The target is the UPF0235 protein SAMN02745702_02688 from Desulfovibrionaceae: MPLPEYAKQHDSEHWTLDVWVQPGAKKSQVEGLHDGCLKIRLMAPAVENKANKALVAFIAKELSLKKNKVQIFRGEKNRRKTVMVEAGAEPSWPV

The starting design is a 66-residue minibinder: QTAIDLLAEHPKLKEEFEKLAKEGKGKDAEIVLKEFEEFAKRHKVPIKSKKLRTQFRFYLLELMNQ

The two are predicted to dock like this:
């Protein structure tokens, strides 16, 4: 299967996801695509460190990875972020 | 702190990283990364954490594949 528009594989164990993050939601959920990014609503306050931590935890859970395999690579202070994941096999992409 | 932010704070490291990536196309990325790590150490910005090193390797691969 081809990779979704928001995902790239960089080597056998590393992928990135481009995400569009909206904090302050009542529950964390994937909301489809926005501008080629995976749109994510987060149940976290609109405070940079808390939102980023919640994003990492949410993506780790969605992809069935440990949190230490997920990190923000680009856009820590921006709504549009690039998230890097390390996995032994291609993740199951939510959209 | 991300690898990209660290490079933005150290222009000489950023210049060398980009040069090594361009010159290293077709080489083993680990070899190129080790060259950058030695340069960074010589310029007093050693890459000490596993997370940071992983980000540099990923960014290097991104640039080498352009």
């Amino acid at each position: 299967m081809p990779l979704p528009e928001y995902a790239k594989q960089h080597d056998s164990e590393h992928w990135t996801l481009d995400v569009w993050v909206q904090p302050g939601a009542k529950k964390s959920q994937v909301e489809g695509l926005h501008d080629g990014c995976l749109k994510i609503r987060l149940m976290a306050p609109a405070v940079e460190n808390k939102a980023n931590k919640a994003l990492v935890a949410f993506i780790a859970k969605e992809l069935s990875l440990k949190k230490n395999k997920v990190q923000i690579f680009r856009g820590e202070k921006n709504r549009r972020k690039t998230v890097m994941v390390e996995a032994g096999a291609e993740p199951s992409w939510p959209v | 702190q991300t690898a990209i932010d660290l490079l933005a704070e150290h222009p000489k490291l950023k210049e060398e990283f980009e040069k090594l990536a361009k010159e290293g196309k077709g080489k083993d990325a680990e070899i190129v990364l080790k060259e950058f790590e030695e340069f960074a150490k010589r310029h007093k910005v050693p890459i000490k954490s596993k997370k940071l090193r992983t980000q540099f390797r990923f960014y290097l691969l991104e640039l080498m594949n352009q």

The site lies mostly on the target's strands, where hydrophobic F73 and M84 sit among polar H10, H14, T16 and Q71 and charged D11, R74 and E86, with E76 on a loop. The binder meets it with helix 4 and its N-terminal end. All structures and outcomes here come from computation, not experiment. Each trial modifies the best design so far, called the parent sequence.

True or false: F58V makes little difference to binding? False; predicted binding improves greatly. On binder helix 4, F58 rests against the target's H10, T16, F73 and M84. Valine trades T16 for H14 and keeps the others, while binder T54 also reaches H14. The smaller hydrophobic side chain may let the helix settle more snugly. F58V is carried forward.

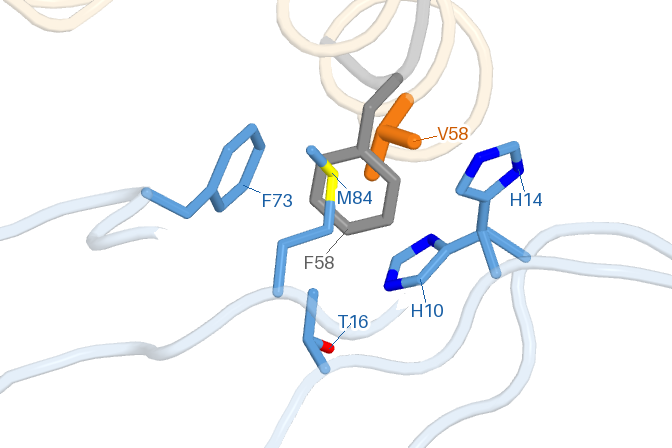
F58V, with the old side chain gray, the new one orange, and target H10, H14, T16, F73 and M84 blue. The close-ups each come from a single predicted structure, whose polar contacts are dashed; the text follows the consensus of the predictions, so the two can differ.

In the model, does T54D/Q55L tighten or loosen the complex? It tightens it. Binder position 55 gives up hydrogen bonds to target Q71 and the I72 backbone, but leucine lies against M84 as well as Q71 and F73. D54 loses threonine's contacts with target H14 and M84 and sits near the like-charged E86. Further along helix 4, K50 gains a salt bridge to target E86, and K51 a backbone hydrogen bond to Q71. These gains plausibly outweigh the costs, though neither change is tested alone. Both join the parent sequence.

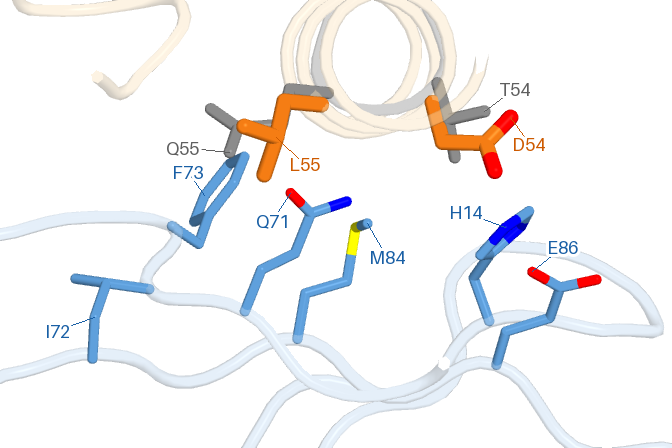
T54D/Q55L with target H14, Q71, I72, F73, M84 and E86.

Is E62K harmful or helpful to the complex? Very harmful, the prediction says. E62, on binder helix 4, forms a salt bridge with target R74. With lysine the bridge disappears and the binder sits differently, K62 only grazing target H14, Q71 and E86. Repulsion from the arginine is a likely contributor.

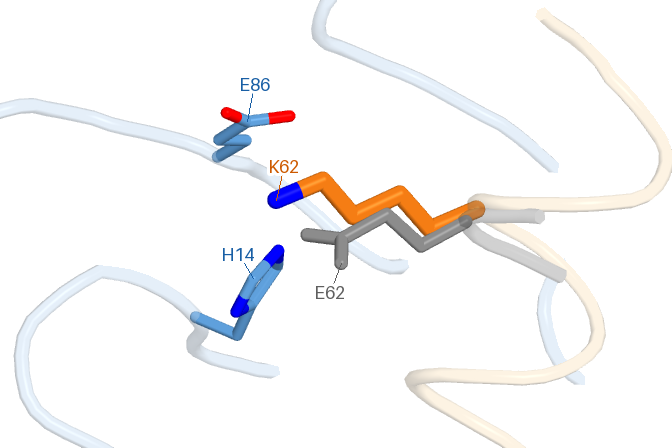
E62K, with the old binder laid onto the new pose, beside target H14 and E86.

Could you say whether the binder attaches better after D5E? No, it is predicted to attach about as before. The longer side chain on binder helix 1 now touches target E76, but two negative charges remain close together. The parent sequence keeps D5.

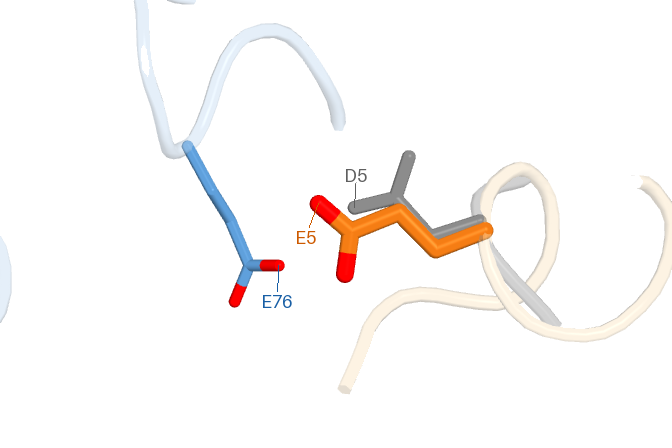
D5E beside target E76.

How would you rate Q1N/R57F? Most likely very harmful to predicted binding. Binder R57 loses its salt bridge to target D11, which phenylalanine hardly reaches. In the N-terminal loop, N1 forms hydrogen bonds with target F73 and E76, but its neighbor T2 loses hold of I72, F73 and E76. Binder D54 also gains a hydrogen bond to target H14. Either loss could outweigh the new bonds.

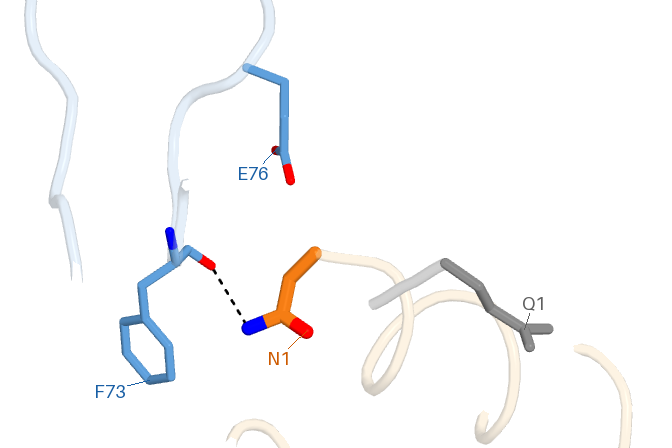
Q1N, with the old binder laid onto the new pose, beside target F73 and E76.

True or false: compared with the parent sequence, L61Y alters binding very little? False; predicted binding deteriorates sharply. L61, on binder helix 4, leans on target H10 and D11. Tyrosine keeps both contacts and adds a hydrogen bond to D11, but binder R57 loses its salt bridge to that residue. The hydroxyl may be displacing a more valuable partner.

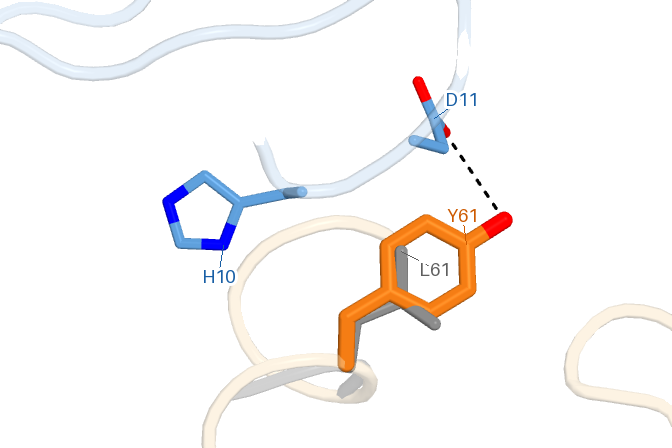
L61Y with target H10 and D11.

Does L55I/Y59W tighten or loosen the modelled complex? It loosens it greatly. Isoleucine, which branches nearer the backbone, keeps target Q71 and F73 but loses M84. Tryptophan meets target F73 as tyrosine does. Binder T2 loses its packing, although Q1, K51 and E62 pick up contacts. Shape seems to matter as well as hydrophobicity, but the two changes cannot be separated.

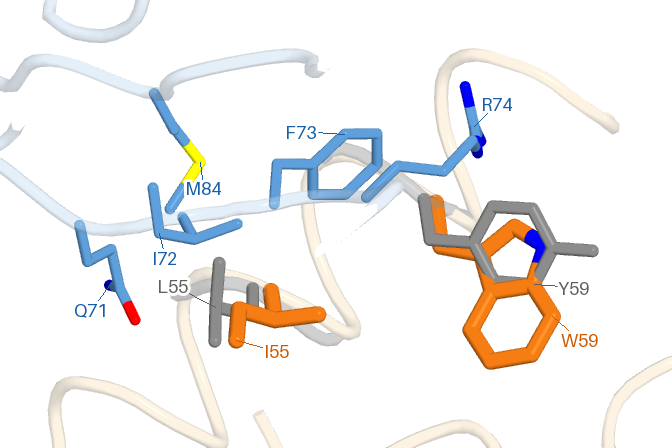
L55I/Y59W with target Q71, I72, F73, R74 and M84.

Is L55K/R57H harmful or helpful? Very harmful in the model, which can no longer place the binder reliably. That leaves no new contacts to read. Presumably lysine brings a charge to where leucine covers target F73 and M84, while the shorter, mostly neutral histidine is a poor substitute for arginine opposite target D11.

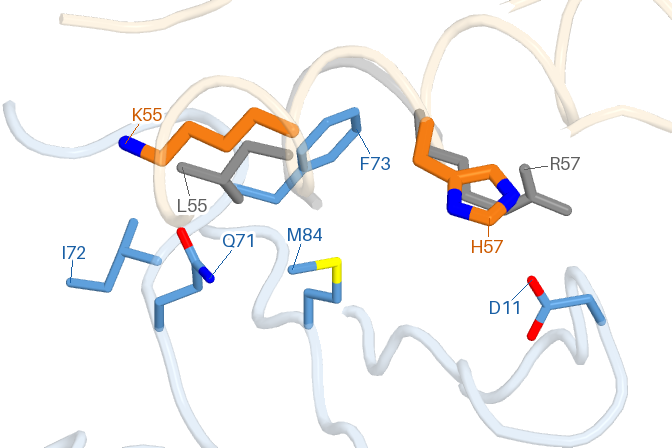
L55K/R57H with target D11, Q71, I72, F73 and M84.

Would you say the binder attaches better after Q1Y/V58Y? No, it is predicted to attach far less well, and its position becomes uncertain. In the parent sequence, Q1 only brushes target E76, whereas V58 nestles among H10, H14, F73 and M84. Crowding at 58 would agree with the earlier advantage of valine over phenylalanine, though Q1Y may contribute.

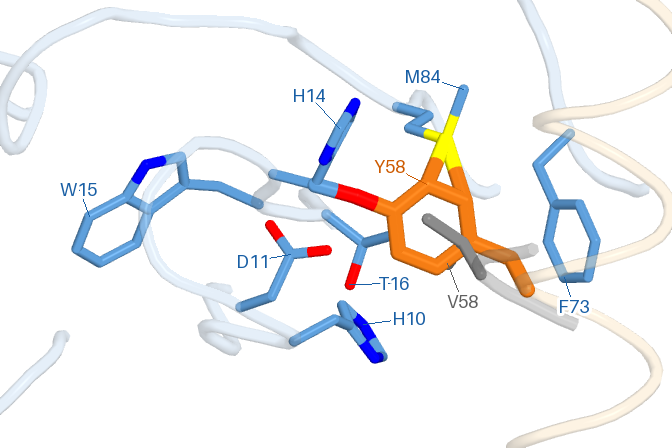
V58Y with target residues including H10, H14, F73 and M84.

How does E62R rate as a modification? Most likely very harmful, by the computation. The salt bridge to target R74 is lost, and the binder shifts to another arrangement with R62 against target H14. As with lysine, a positive charge seems ill suited to a position facing arginine.

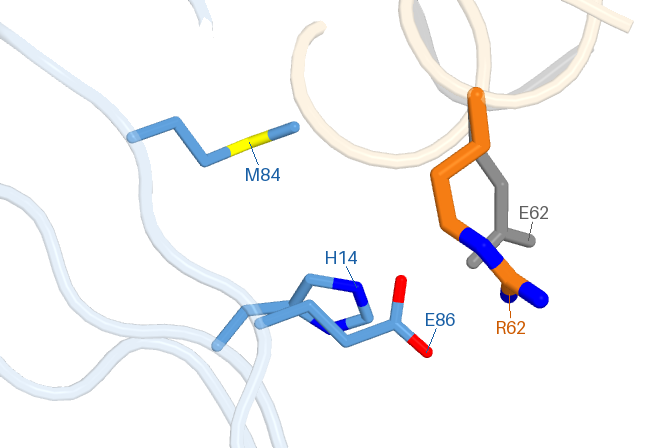
E62R, with the old binder laid onto the new pose, beside target H14, M84 and E86.

True or false: K50M/L55E leaves binding much as it is? False; computed binding deteriorates greatly. Binder position 50 loses its salt bridge to target E86, and methionine finds no lasting partner. E55 hydrogen-bonds to target Q71 and still touches F73, but loses M84. Both the missing bridge and a charge beside the hydrophobic patch could be costly.

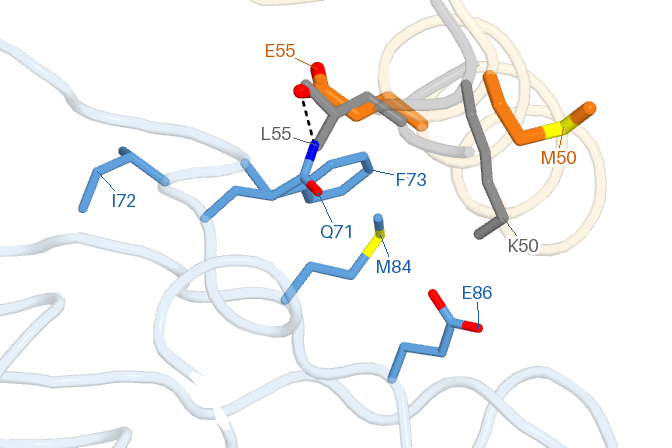
K50M/L55E with target Q71, I72, F73, M84 and E86.

In the model, does E62L tighten or loosen the complex? It loosens it severely, and no dependable arrangement emerges. Leucine cannot pair with target R74, but neither does it repel it. This suggests that avoiding a positive charge at binder position 62 is not enough, and that the glutamate itself matters.

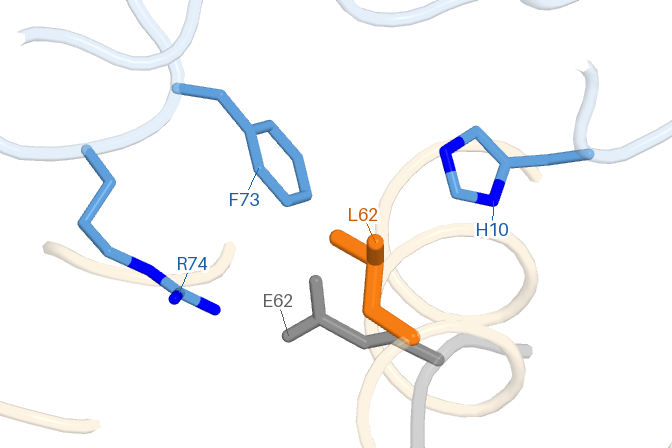
E62L with target H10, F73 and R74.

Is Q1N/E62D harmful or helpful? It is predicted to be very harmful. Binder D62 keeps the salt bridge to target R74 and adds one to K8, so its contacts do not explain the decline. N1 again bonds to target F73 and E76 while binder T2 loses its packing. That recurring loss casts suspicion on Q1N without clearing the shorter acid.

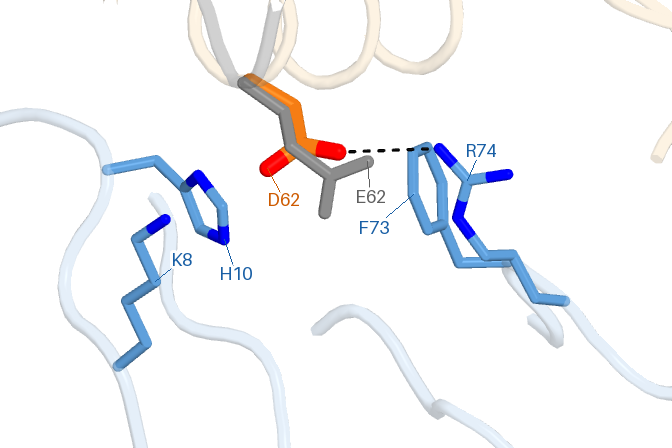
E62D with target K8, H10, F73 and R74.

Can you tell whether the binder attaches better after L61M? No, in the model it attaches less well. Methionine touches target H10 and D11 just as leucine does, so the contacts offer no explanation. Its more flexible side chain may cost more to hold in place.

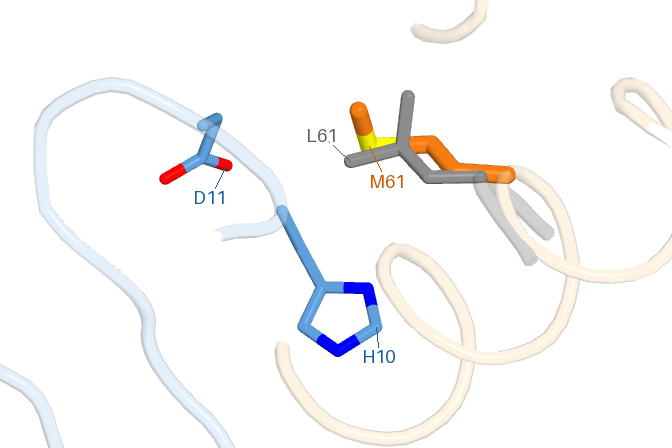
L61M with target H10 and D11.

What rating would you give T2N/L55Q? Most likely harmful to predicted binding. Binder N2 only skims target I72, F73 and E76, where threonine sits closely. Q55 recovers its hydrogen bonds to target Q71 and the I72 backbone while keeping leucine's partners. The looser N-terminal loop may be responsible, or the cost of burying a polar amide.

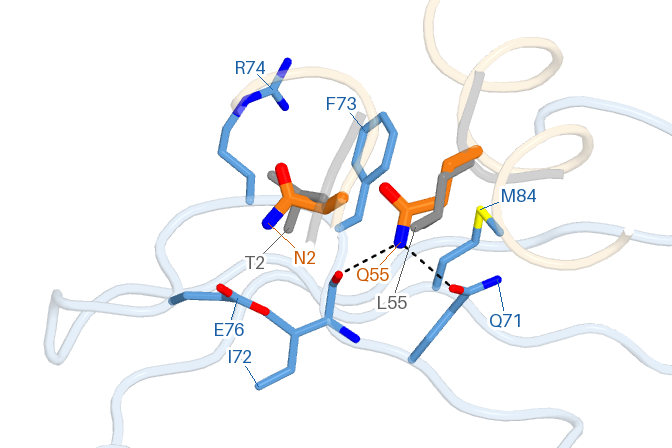
T2N/L55Q with target Q71, I72, F73, R74, E76 and M84.

True or false: L55Q/R57Y hardly affects binding? False; predicted binding deteriorates. Binder Q55 again makes its hydrogen bonds, but here loses target M84. Y57 replaces the salt bridge to target D11 with a hydrogen bond and rests against H14. These contacts apparently fall short of those they replace, though each change's share is unknown.

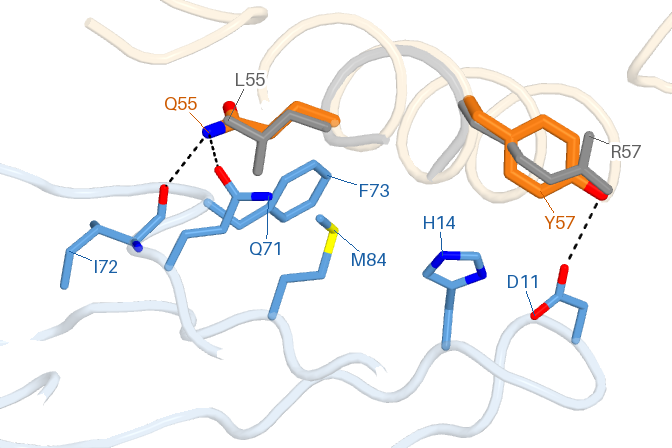
L55Q/R57Y with target D11, H14, Q71, I72, F73 and M84.

The best design overall carries T54D/Q55L/F58V, has a confidently modelled interface and is predicted to bind far better than the start: QTAIDLLAEHPKLKEEFEKLAKEGKGKDAEIVLKEFEEFAKRHKVPIKSKKLRDLFRVYLLELMNQ

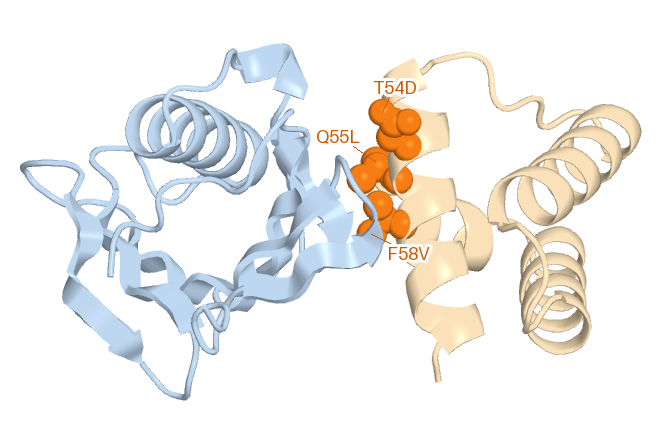
The final complex, with the target pale blue, the binder pale orange and the side chains of T54D/Q55L/F58V as orange spheres.

What, then, does this target want from a binder? The predictions favor a compact hydrophobic center on helix 4, with valine rather than an aromatic ring at 58 and, on the evidence of paired changes, leucine at 55. Both cover target F73 and M84. Beside them, binder Y59 meets target F73, and leucine at 61 suits H10 and D11 better than methionine or tyrosine does.

Around that center they favor complementary charges, most clearly binder E62 opposite target R74, and probably R57 opposite D11 and K50 opposite E86. At the N-terminal end, binder T2 appears best kept against target I72, F73 and E76. The predictions argue against a positive or hydrophobic residue at 62, probably against a charge at 55, and against gaining hydrogen bonds at the price of an existing salt bridge or close packing.